The binder covered an exposed β-strand edge and the neighboring helix face on its target, a Roadblock/LAMTOR2 domain-containing protein from unclassified Theionarchaea. This 72-residue minibinder paired its third strand with that edge and laid its second helix alongside. All structures and effects on binding here came from computer predictions, and none was measured.

Target sequence: MYAPEEIKSYMNGVHGAFLMVKDVPTFSDFDMTYLSKTVYYLRRFMEENRGASRLYVCGQKRDVVVYLDDQYTMGVMVSKNINIHLLHRIVNKIFSHLKSSIEEKTSPEDAAQRVRTFFTSV

Starting binder, the first baseline: MVVLESKLIRVEAEENDDGTATFRVTFPGGDELTEENVAKIEDYIRNEPDLSEETKQFLFAALAYARFINSQ

Backbone model:
Amino acid sequence: MYAPEEIKSYMNGVHGAFLMVKDVPTFSDFDMTYLSKTVYYLRRFMEENRGASRLYVCGQKRDVVVYLDDQYTMGVMVSKNINIHLLHRIVNKIFSHLKSSIEEKTSPEDAAQRVRTFFTSV
Amino acid sequence: MVVLESKLIRVEAEENDDGTATFRVTFPGGDELTEENVAKIEDYIRNEPDLSEETKQFLFAALAYARFINSQ
Repeated sequence: MYAPEEIKSYMNGVHGAFLMVKDVPTFSDFDMTYLSKTVYYLRRFMEENRGASRLYVCGQKRDVVVYLDDQYTMGVMVSKNINIHLLHRIVNKIFSHLKSSIEEKTSPEDAAQRVRTFFTSV
Repeated sequence: MVVLESKLIRVEAEENDDGTATFRVTFPGGDELTEENVAKIEDYIRNEPDLSEETKQFLFAALAYARFINSQ
């Protein structure tokens, strides 16, 4: 329940998703050429309104729920009758896993810190 | 609470349990977002004197998302 590209398998009513790390798309079910510019303005708004973390945009047959924090932006296209509380829990778990996985395995800063610590210990 | 209400576009904001905020954008004049309706919404946003430039850009972005949703 942790891979953002597999979110459709975690619950009914998800029709696609995208993930950005900072301003860089890392996964998308959609053409991000148009959406990247749109997300840029969304992130600007969130910076101006400290603490905004979620945005619902309601379309005709489906909605998009956008989740934001300092590092990640995840947009999820959903059915009108989606279990929104379950969606929130799943996305929160995905964000938590991404942060934990990066810190444990692949963080360049963590790797560099380990090397520095090793060479500076006496 | 409702932070923008018009016949064409509505924005609500709520505080989450963790102190962050959730925003919700809806289109009371019709969620089909025909070219005519989009033009009306854009004219409203462009000409509303009480909206900051940052708020206008947010609303244009939200409209673009809704059009994208409808195109999928």

## Trial 1: A64H/I69D/N70L

The interaction between the target and the A64H/I69D/N70L variant was predicted to suffer. Binder I69 had rested against target V57, R62, D63 and V64, whereas aspartate only grazed target M77. H64 lost alanine's contact with target Y34, and L70 could not keep asparagine's hydrogen bond to the target Q60 backbone. A charge on a partly greasy patch was probably costly, but the changes were not tested separately.

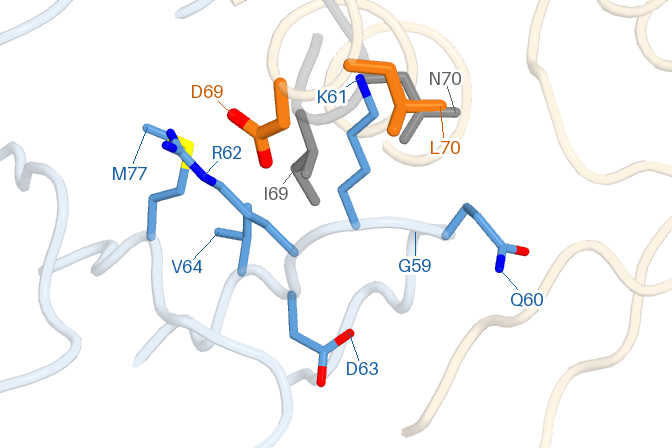
I69D and N70L near target Q60, R62, D63, V64 and M77, with old side chains gray, new ones orange and target residues blue. Throughout, dashed lines are the polar contacts of just the one model drawn; the discussion ignores those that don't recur across predictions.

## Trial 2: T22Y

The takeaway for T22Y was that predicted binding deteriorated. Tyrosine lay against target R54 and Y56, as threonine had, but hydrogen bonds disappeared between binder N16 and target S53 and between the backbones of binder A21 and target R54. The bulky ring may have disturbed the strand pairing.

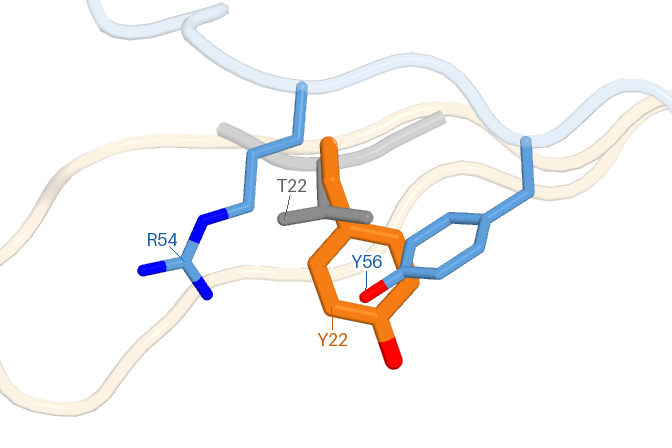
T22Y beside target R54 and Y56.

## Trial 3: Q57D

In this model, Q57D appeared to leave the binder no better or worse at binding. Both side chains touched target Y41, suggesting little preference for length or charge here. The baseline kept glutamine.

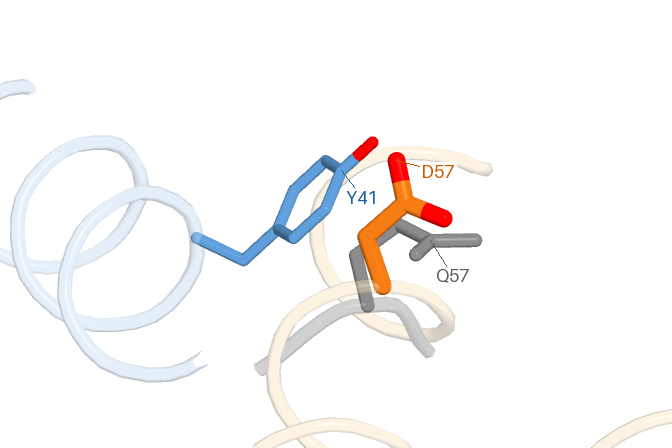
Q57D beside target Y41.

## Trial 4: V25N

As for V25N, the binder ended up with weaker predicted binding. Its backbone hydrogen bonds to target Y56 and C58 survived, but binder D31 lost touch with target Q60, and binder A64 with target Y34. Asparagine is polar and a poor strand former, so it may have unsettled this segment.

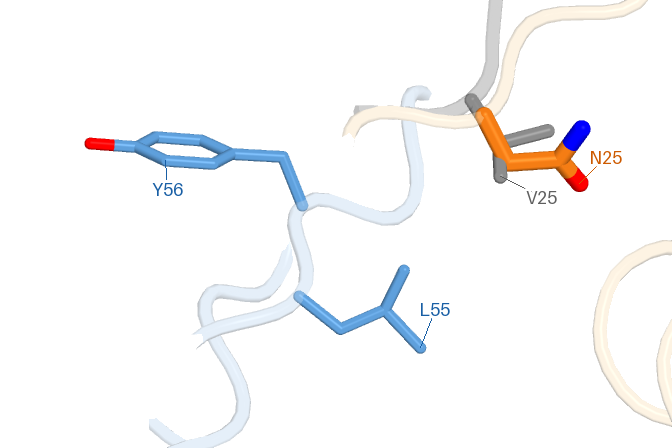
V25N near target L55 and Y56.

## Trial 5: V25A

The bottom line on V25A was that computed binding was unaffected. Alanine kept the same backbone bonds to target Y56 and C58. Valine's branches therefore seemed dispensable, and asparagine's trouble was more likely polarity or shape than strand preference alone. The baseline kept valine.

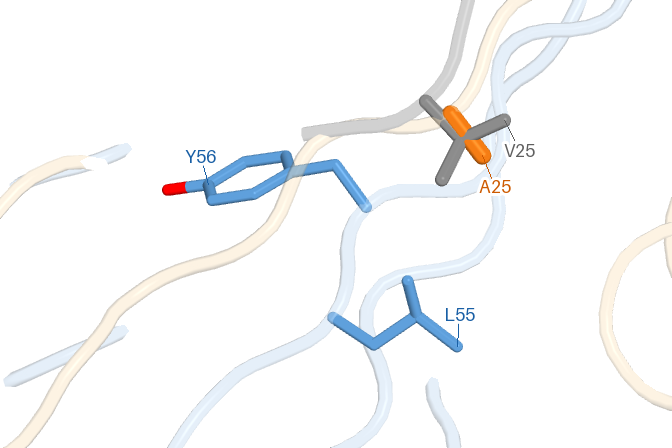
V25A near target L55 and Y56.

## Trial 6: A21T/Q57Y/Q72Y

With A21T/Q57Y/Q72Y, the modelled interaction was essentially unchanged. Binder position 21 kept its backbone bonds to target G51 and S53 but lost the one to R54. Binder Y57 still met target Y41, while Y72 added target F30 to its contact with M77. Gains and losses may have cancelled, and nothing was carried forward.

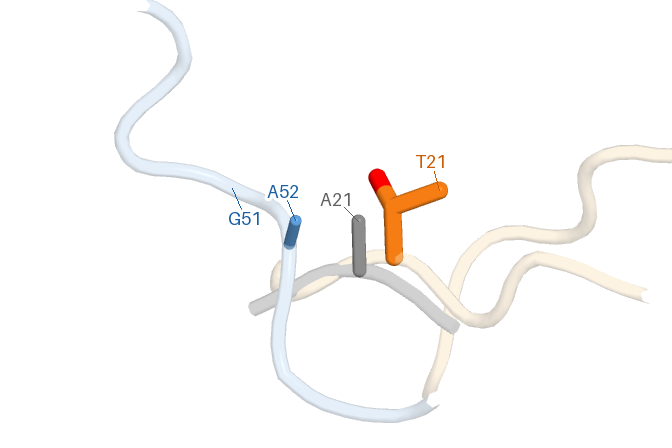
A21T near target G51 and A52.

## Trial 7: T22E/R24M/D31H

For T22E/R24M/D31H, the takeaway was a decline in predicted binding. Binder E22 gained a salt bridge with target R54, and M24 reached target C58 as well as Y56. However, H31 barely reached target Q60, where aspartate had lain against both G59 and Q60. Exposed salt bridges often contribute little because water competes for the charges, though no single change could be blamed.

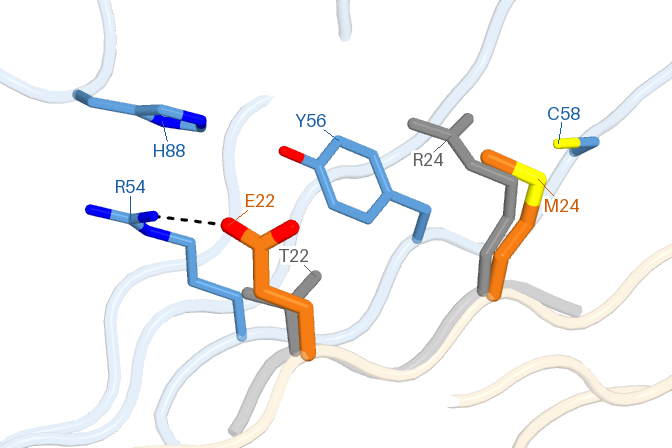
T22E and R24M with target R54, Y56, C58 and H88.

## Trial 8: F23L/E54T/Q57D

In the model, F23L/E54T/Q57D appeared to make the binder better at binding, and this variant became the baseline. Binder L23 preserved phenylalanine's contacts with target F45 and A52 and its backbone bonds to target R54 and Y56. Binder D57 stayed on target Y41.

Binder E54 had sat close to target E48, placing two negative charges together, whereas threonine was neutral and only brushed that residue. Relief of repulsion was a plausible explanation. Q57D alone had made little difference, but the contributions of F23L and E54T were never separated.

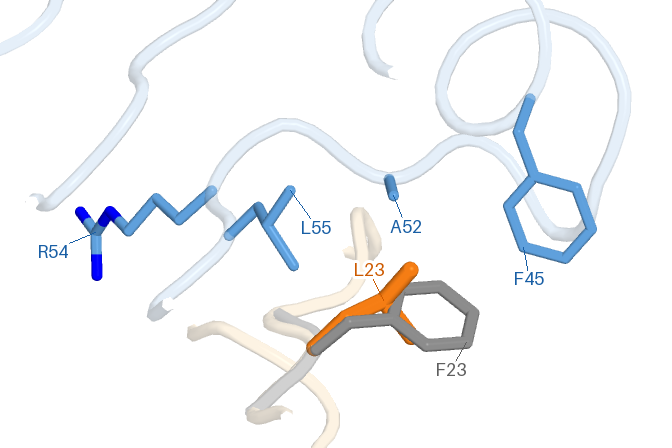
F23L among target F45, A52, R54 and L55.

## Trial 9: T20V

As for T20V, the binder was predicted to bind less well. Valine resembles threonine in shape but lacks its hydroxyl. The hydrogen bond to target S53 vanished, as did the one from binder N16, and valine leaned on target R54 instead. The hydroxyl seemed to secure a small polar network.

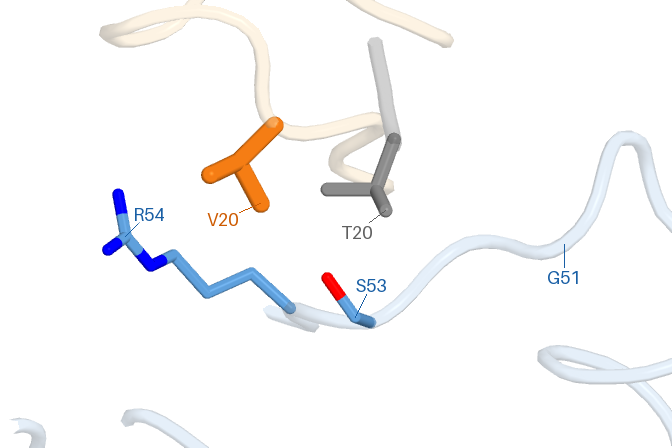
T20V near target G51, S53 and R54.

## Trial 10: F58A

The bottom line on F58A was far poorer predicted binding. The binder's ring had nestled among target L42, F45 and L55, and alanine reached only F45. Binder A21 and L23 also lost contact with target A52. Removing the ring probably left a hollow in the hydrophobic center of the interface, which new contacts nearby could not offset.

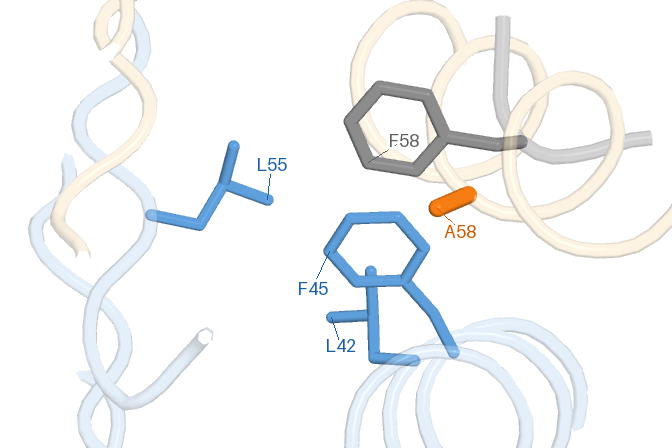
F58A among target L42, F45 and L55.

## Trial 11: Y65L

The interaction with the Y65L variant was predicted to benefit, and the change joined the baseline. Tyrosine had touched target F18, L35, T38, L42, V57, V64 and V66, while leucine touched just V57 and V64. Meanwhile, binder D31, F68 and I69 gained contacts with target G59, M77 and D63, respectively.

Leucine may have let the helix settle more comfortably, or avoided burying a hydroxyl among nonpolar groups. Touching more residues did not necessarily mean fitting better.

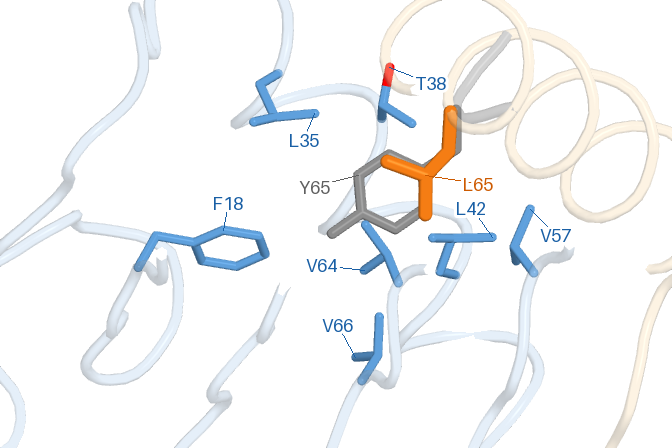
Y65L with target F18, L35, T38, L42, V57, V64 and V66.

## Trial 12: F58Y

The takeaway for F58Y was that predicted binding held steady. Tyrosine kept target F45 but traded L42 and L55 for Y41, R44 and E48, forming a hydrogen bond with E48. The new interactions may have compensated for the lost hydrophobic ones. The baseline retained phenylalanine.

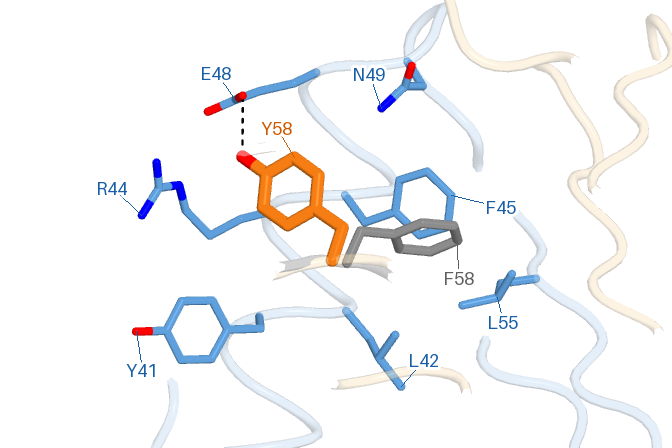
F58Y with target Y41, L42, R44, F45, E48 and L55.

## Trial 13: L23M

In the model, L23M left binding about where it was. Methionine lost leucine's contact with target L55 but kept F45, A52 and the backbone pairing. The site seemed to accept different sizeable hydrophobic groups, and leucine stayed.

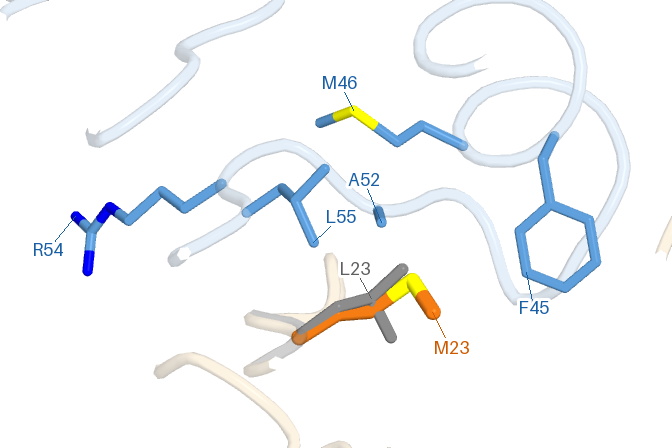
L23M among target F45, M46, A52, R54 and L55.

## Trial 14: R24K

As for R24K, the binder was expected to bind about as well as before. Lysine preserved the positive charge and the contact with target Y56, and also touched C58. Either long side chain could apparently lie across the target's ring, and arginine stayed.

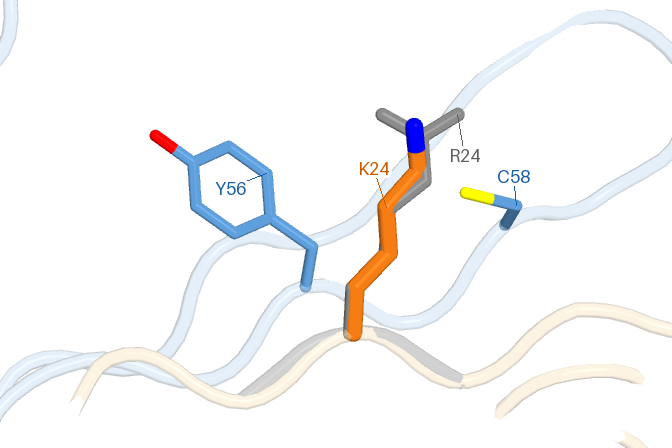
R24K beside target Y56 and C58.

## Trial 15: A61L

The bottom line on A61L was poorer computed binding. Alanine had fitted against target T38 and L42. Leucine additionally reached target Y41 and F45, but binder L23 lost contact with target F45 and L55. The larger side chain probably acted as a wedge, so the change was not kept.

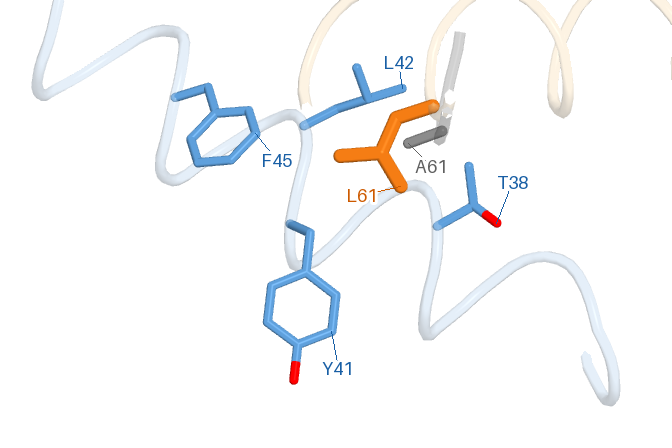
A61L against target T38, Y41, L42 and F45.

## Trial 16: V25I/T55V/A66V

With V25I/T55V/A66V, the predicted interaction suffered. Binder I25 and V66 both pressed on target V57, and position 25 lost its backbone bond to target C58. Binder position 55 left target F45 for F118 and F119, near the target's C-terminus, suggesting an altered pose. Crowding may have contributed, but the changes were not isolated.

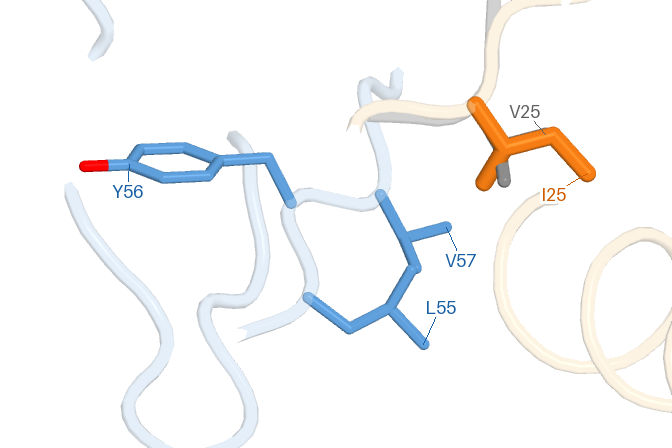
V25I near target L55, Y56 and V57, with the old binder laid onto the new pose.

## What the target wanted

The best design overall carried F23L/E54T/Q57D from trial 8 and Y65L from trial 11. It was predicted to bind far better than the starting binder, with a confidently modelled interface.

Final sequence: MVVLESKLIRVEAEENDDGTATLRVTFPGGDELTEENVAKIEDYIRNEPDLSETTKDFLFAALALARFINSQ

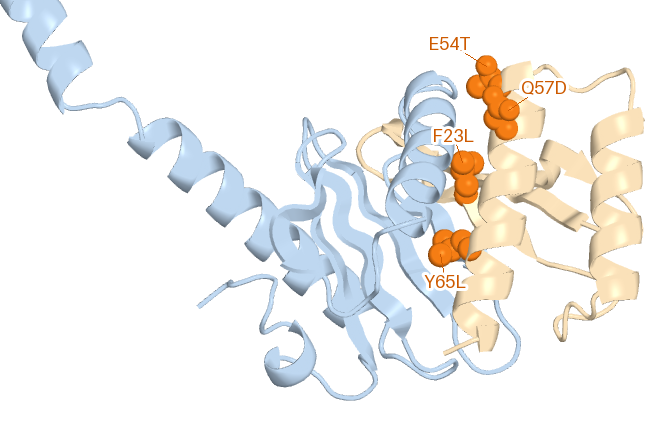
The whole final complex, with the target pale blue, the binder pale orange and side chains that differ from the start as orange spheres.

The predictions favored an intact strand pairing, with the backbone of binder residues 21, 23 and 25 bonded along target S53 to C58. Along that strand, they favored threonine at 20 to bond with target S53, threonine over tyrosine at 22, leucine or methionine at 23, arginine or lysine at 24, and valine or alanine at 25.

On the binder's helix, they favored an aromatic ring at 58 against target F45, a small alanine at 61, and leucine over tyrosine at 65 against target V57 and V64. Position 57 was permissive. Combined changes gave more tentative support for a neutral residue at 54, near target E48, and for keeping hydrophobic I69 and hydrogen-bonding N70.

Above all, the predictions argued against removing the ring at binder position 58. They also disfavored losing the hydroxyl at 20, placing asparagine at 25, and adding bulk at 22 or 61, where larger side chains came at the expense of neighboring contacts.